# Mutating a nanobody against a DUF2442 domain-containing protein

A phenylalanine on a β-strand marks the binding site on this DUF2442 domain-containing protein from Actinomycetota. The starting nanobody meets it with CDR1 and CDR2, while CDR3 reaches toward the target's N-terminus. All structures and outcomes here are computed rather than measured.

Target sequence: MEMQHVYLPDSWVLAVETDATRVCFVLEAVLTPEHPRYYSPPKSGEQYAYARMRWCLRGEVHWNDGPNLDRPATDATGGVDFGNIYAWFEESGVDHIEGEWGAVTVRNALHSVEYLDPPR

Starting nanobody: QVQLQESGGGLVQAGGSLRLSCAASRSDIRNYIMNWYRQPPGMQRELVATIAVVATTIYADSVKGRFTISRDRARNTVYLQMNSLKPEDTGVYYCNARGAYPPYPGENNYWGQGTQVTVSS

Numbering is sequential along each chain, with no antibody scheme applied. Mutated residues belong to the binder and the residues they contact to the target. Each design is made from, and compared with, the best design so far.

## 1. I33→V and Y101→F

I33 in CDR1 rests against target F89. Y101 in CDR3 contacts L8, P9, I85, Y86 and A87, and hydrogen-bonds to the backbone of I85 and Y86. In the prediction, the two mutations appear to boost binding, and both are carried forward.

V33 still reaches F89. F101 gives up the hydrogen bonds but keeps the packing and adds W88. This largely nonpolar patch seems not to need the hydroxyl, although either mutation could supply the gain.

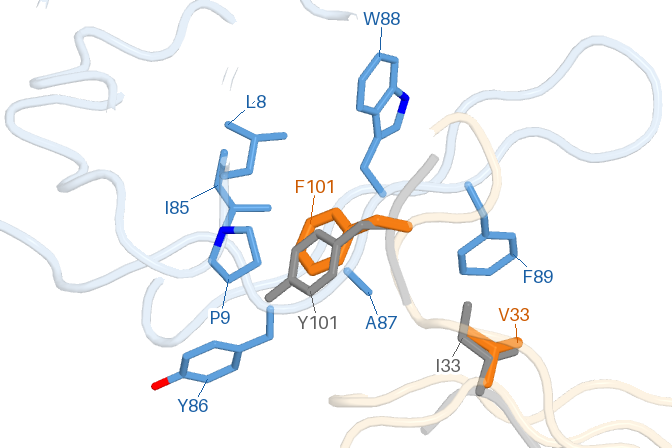
Y101→F and I33→V near target L8, P9 and I85 to F89, with old side chains in gray, new ones in orange and target residues in blue. Only one of the repeated predictions is pictured each time, with dashes for its possible hydrogen bonds; the description keeps to bonds found in a majority of the models.

## 2. T56→I and Y104→D

T56 in CDR2 hydrogen-bonds to target N64 and E98 and touches H96, while Y104 in CDR3 touches L8. With both mutations, predicted affinity is neither gained nor lost, and neither is kept.

I56 retains the backbone hydrogen bond to E98 and lies against N64, H96, E98, A103 and T105. D104 has no lasting contact. Broader packing may compensate for the lost polar bonds.

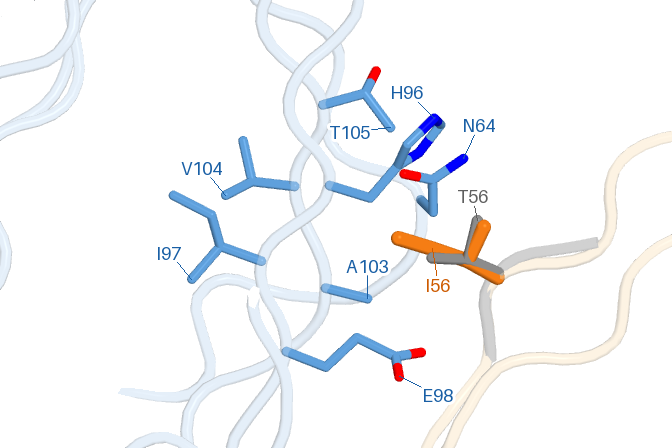
T56→I among target N64, H96, E98, A103 and T105.

## 3. I58→N and R98→K

I58 in CDR2 lies against target F89 and H96, and binder R98 in CDR3 forms a salt bridge with E91. These mutations are predicted to make a far poorer binder and are dropped.

No reliable binding geometry emerges. Lysine preserves the charge, so a polar asparagine against the F89 ring is the more plausible cause, though the pair does not isolate it.

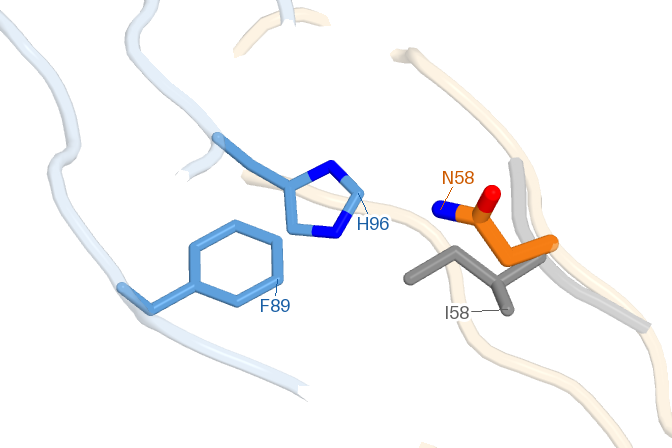
I58→N beside target F89 and H96, with the variant laid onto the earlier design's pose.

## 4. V54→T

V54 in CDR2 contacts target E98 and G99 and makes a backbone hydrogen bond to E98. If threonine is introduced, binding is expected to weaken sharply, so valine stays.

The model cannot place this variant with confidence. Threonine has nearly the shape of valine, which suggests that the cost comes from putting a hydroxyl where a methyl group was shielded from water.

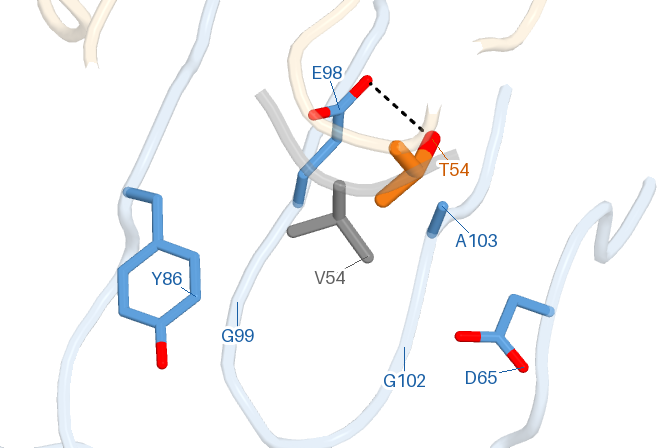
V54→T near target Y86, E98, G99 and A103.

## 5. R98→Y and Y104→F

Binder R98 pairs with target E91, and Y104 leans on L8. In the model, the two mutations appear to compromise binding severely, and both are discarded.

The complex has no dependable arrangement. Tyrosine removes a charge and adds a bulky ring near the acidic E91, while phenylalanine removes a hydroxyl. Their effects cannot be separated.

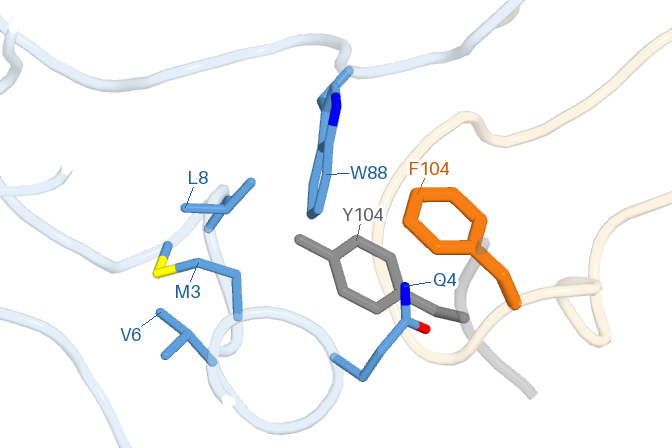
Y104→F near target M3, V6, L8 and W88.

## 6. V53→Y

V53 in CDR2 sits against target Y86 and A87, with a backbone hydrogen bond to E98. As a result of this mutation, much of the predicted affinity is lost, and valine is retained.

No convincing complex forms in the model. The space beside Y86 and A87 is probably too tight for an aromatic ring.

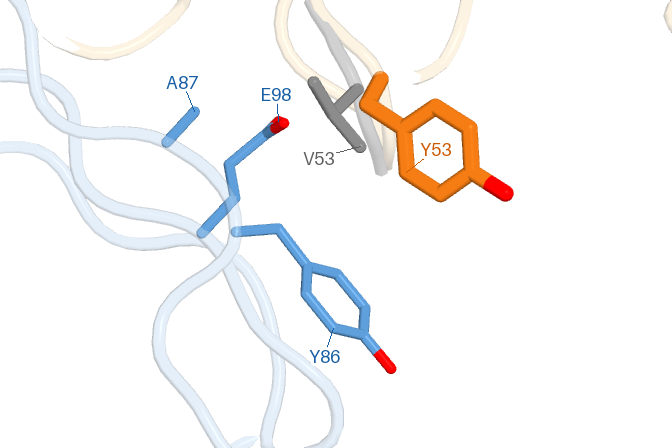
V53→Y beside target Y86, A87 and E98.

## 7. A100→T and P103→Q

In CDR3, A100 touches target A87 and shares a backbone hydrogen bond with W88, while P103 only grazes W88. The mutations are predicted to yield a better binder, and this becomes the best design so far.

T100 keeps the alanine's contacts and adds a hydrogen bond to the Y86 backbone. Q103 rests on W88 and bonds to its backbone. Both plausibly satisfy free polar groups along the target strand, but their shares of the gain are unknown.

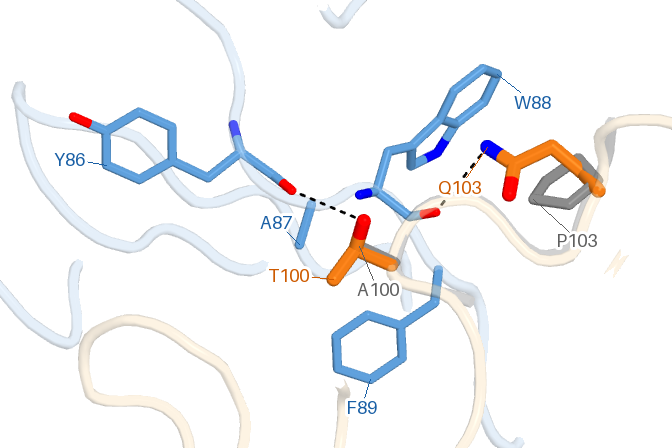
A100→T and P103→Q along target Y86, A87, W88 and F89.

## 8. P102→K

P102 in CDR3 contacts target F89. With lysine in its place, binding is expected to improve, and the mutation is carried forward.

K102 forms salt bridges with E90 and D95, lies along W88 and makes a backbone hydrogen bond with it. Binder Q103 also gains bonds to the backbone of target M3 and V6. Lysine likely helps in two ways, supplying a backbone NH that proline lacks and a charge that complements the acidic pair.

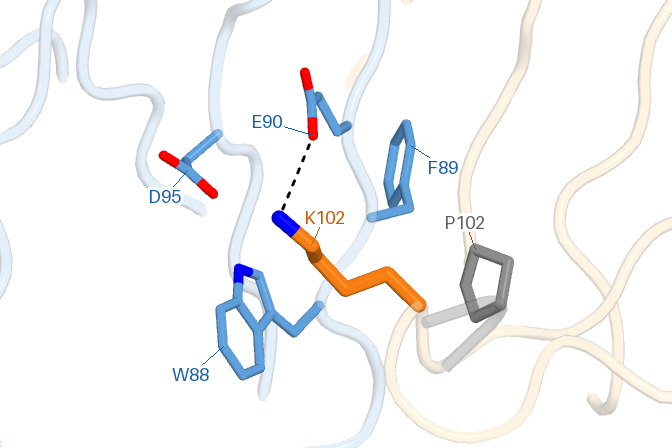
P102→K with target W88, F89, E90 and D95.

## 9. T56→G and F101→L

T56 bonds to target N64 and E98 and touches H96. F101 covers L8, P9, I85, Y86 and A87. The modelled pair appears to compromise binding heavily and is set aside.

The binder's placement becomes uncertain. Glycine removes a side chain and may loosen CDR2, while leucine offers less flat surface than phenylalanine. Either could be responsible.

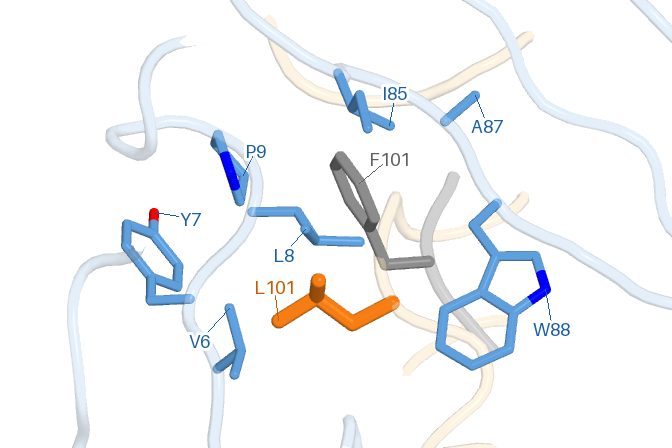
F101→L among target L8, P9, I85, A87 and W88.

## 10. T56→S and Y104→F

T56 has the same contacts with target N64, H96 and E98. Y104 now touches Y7 and P9 and hydrogen-bonds to the V6 backbone. Predicted affinity falls steeply as a result of these mutations, and neither is kept.

S56 preserves the hydrogen bonds but loses H96. F104 preserves the packing but loses the bond to V6. These modest changes do not readily explain so large a drop.

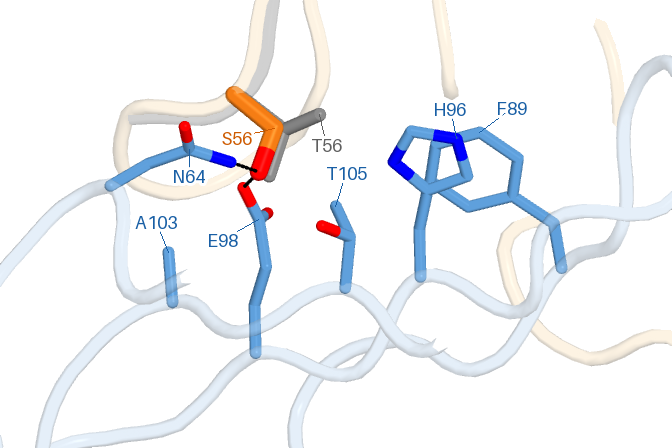
T56→S near target N64, H96 and E98.

## 11. V53→A and R98→A

V53 contacts target Y86 and bonds through its backbone to target E98. Binder R98 bonds to the E90 backbone and pairs with E91. The two alanines are predicted to make a poorer binder and are not adopted.

A53 keeps only the backbone bond, and A98 makes no persistent contact. Lost packing, the lost charge or both may account for the decline.

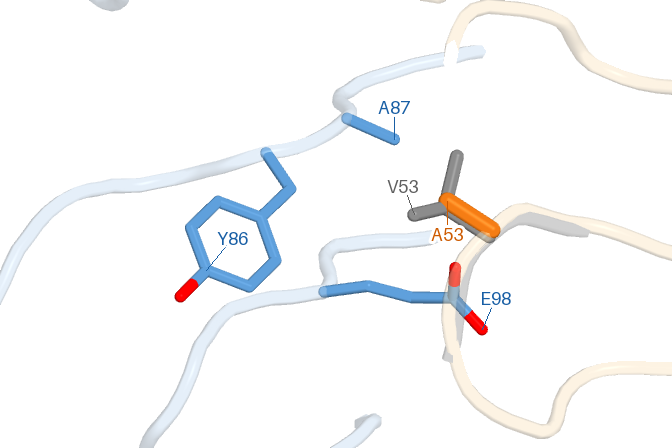
V53→A beside target Y86, A87 and E98.

## 12. A52→N and V54→T

A52 in CDR2 touches target F89. V54 now contacts Y86, E98, G99 and A103. If both mutations are introduced, binding is expected to weaken greatly, so the best design so far stands.

The model settles on no trustworthy pose. V54→T was very damaging alone in design 4, so this result says little about asparagine at position 52.

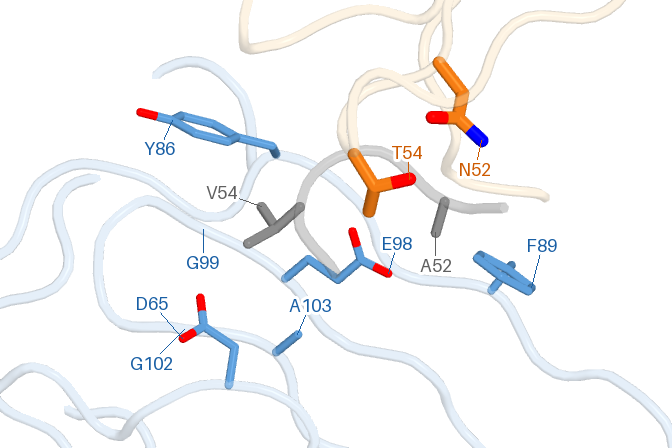
V54→T and A52→N near target Y86, F89, E98, G99 and A103.

## 13. V53→P and Q103→N

V53 touches target Y86 and bonds to E98. Binder Q103 bonds to the backbone of M3 and V6 and contacts L8 and W88. By the computation, these mutations appear to boost binding, and both are carried forward.

P53 rests on A87 and loses the bond to E98. N103 keeps the glutamine's contacts except L8, and binder K102 gains F89. The contacts alone do not explain the gain. Proline may stiffen CDR2 in a useful shape, or the shorter amide may have less flexibility to lose on binding.

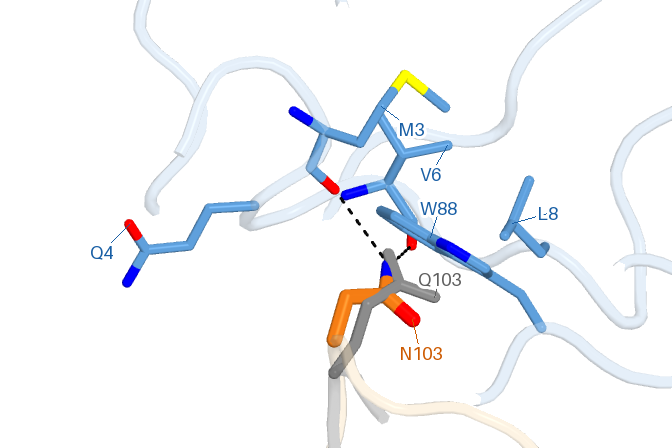
Q103→N near target M3, V6, L8 and W88.

## 14. T50→K and Y104→E

T50 in CDR2 only brushes target F89, and Y104 lies against Y7. With these mutations, a large share of the predicted affinity is lost, and both are dropped.

K50 contacts F89 and forms a salt bridge with E91, while E104 merely skims Y7 and P9. Binder L47 loses target E91, and binder T56 loses N64 and H96. The long lysine may unseat CDR2 despite its salt bridge, though the loss of the tyrosine ring could also matter.

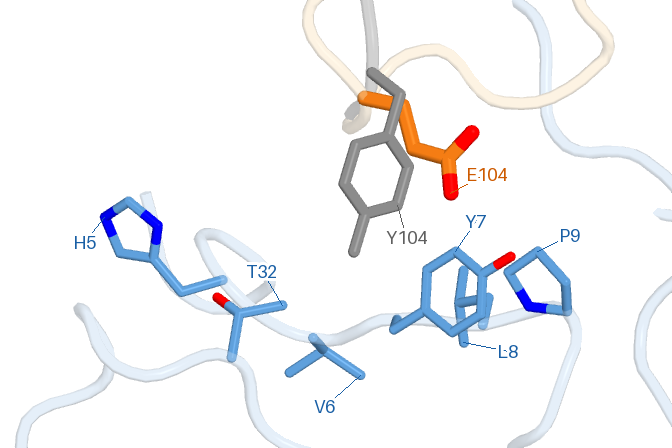
Y104→E near target V6, Y7, L8 and P9.

## 15. V33→A and R98→Y

V33 touches target F89, and binder R98 engages E90 and E91. The pair is predicted to give a much poorer binder and is discarded.

No binding mode is well supported. Alanine may leave a gap beside F89, but R98→Y also featured in design 5 and is equally suspect.

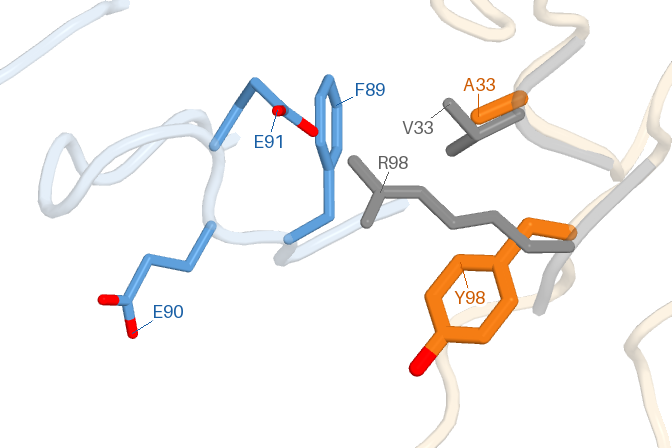
R98→Y and V33→A near target F89, E90 and E91, with the variant laid onto the earlier design's pose.

## 16. T50→P and F101→V

T50 lies at the edge of target F89, and F101 spans L8, P9, I85, Y86 and A87. If both are replaced, binding is expected to weaken drastically, so neither mutation is kept.

The model finds no credible placement. Proline could distort the strand leading into CDR2, and valine is probably too small to cover the phenylalanine's patch.

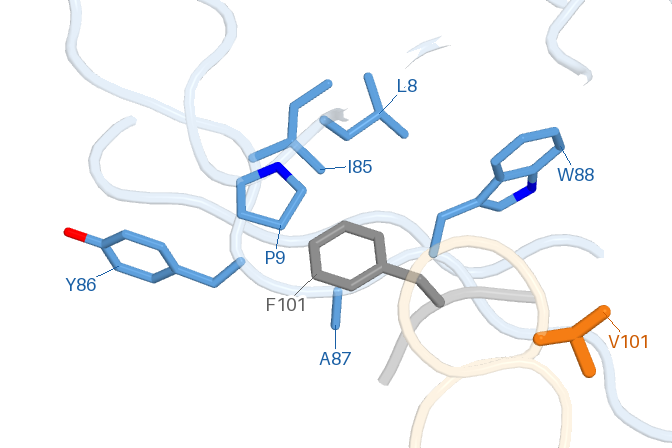
F101→V against target L8, P9 and I85 to W88, with the variant laid onto the earlier design's pose.

## 17. R98→K

Binder R98 bonds to the backbone of target E90 and forms a salt bridge with E91. In the prediction, this mutation appears to be neutral, and arginine stays.

K98 holds no consistent contact, and binder K102 stops packing against E90. The salt bridge with E91 therefore seems dispensable here, at least while a positive charge remains. This also points toward I58→N as the problem in design 3, although the background differs.

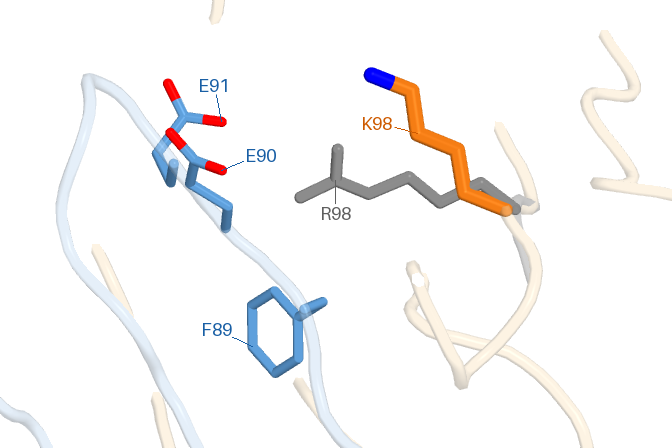
R98→K near target F89, E90 and E91.

## 18. T56→M and R98→Y

T56 engages target N64, H96 and E98, while binder R98 engages E90 and E91. As a result of these mutations, predicted affinity drops sharply, and both are rejected.

The docked position is again uncertain. Methionine may be too long for its site. Every design with R98→Y fares much worse, but none carries that mutation alone.

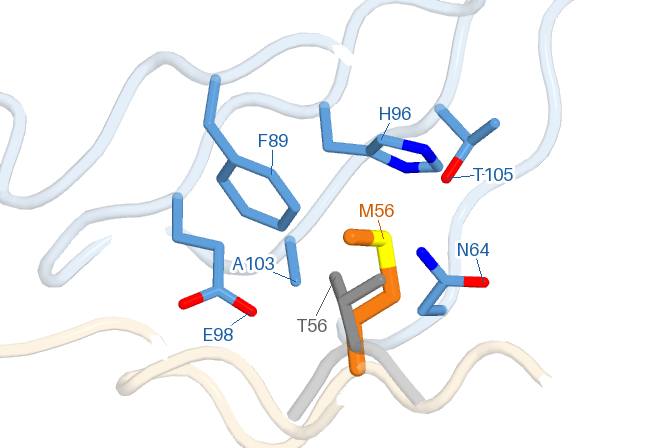
T56→M near target N64, H96 and E98, with the variant laid onto the earlier design's pose.

## The final design

The best overall is design 13, which combines I33→V, V53→P, A100→T, Y101→F, P102→K and P103→N. It is predicted to bind far better than the starting nanobody, with a confidently modelled interface.

Final nanobody: QVQLQESGGGLVQAGGSLRLSCAASRSDIRNYVMNWYRQPPGMQRELVATIAPVATTIYADSVKGRFTISRDRARNTVYLQMNSLKPEDTGVYYCNARGTFKNYPGENNYWGQGTQVTVSS

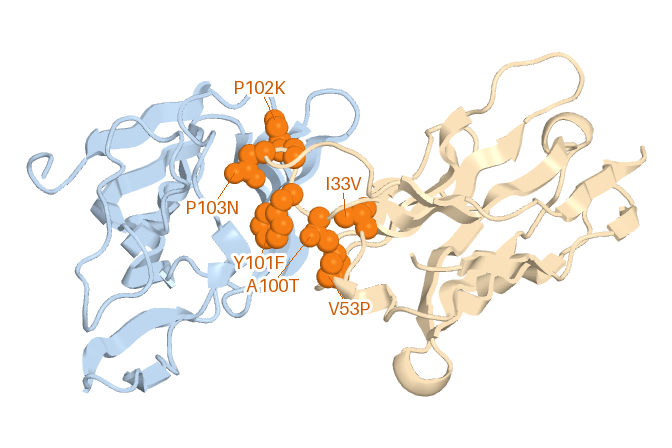
The final complex, with the target in pale blue, the binder in pale orange and side chains that differ from the start as orange spheres.

## What this target wants from a binder

The predictions favor nonpolar side chains around target F89, supplied by binder V33, A52 and I58. In CDR2, they favor a compact residue such as proline at 53, valine at 54 and threonine at 56, with the backbone of 54 to 56 bonding to target E98. Isoleucine, also β-branched, appears tolerable at 56.

In CDR3, they favor threonine at 100 for the target's Y86 backbone, an aromatic ring at 101 over the patch around target L8 and I85, and an amide at 103 for the backbone of target M3 and V6. The clearest single gain is lysine at 102, which bonds to target W88 and meets the charges of E90 and D95. Arginine and lysine serve about equally at binder position 98. Tyrosine is the safest choice at 104, though its role is unresolved.

The predictions argue most directly against a large ring at binder position 53 and a hydroxyl at 54. With less certainty, because these mutations come only in pairs, they also disfavor lysine or proline at 50, smaller residues at 56 or 101, methionine at 56, asparagine at 58, tyrosine at 98 and phenylalanine at 104.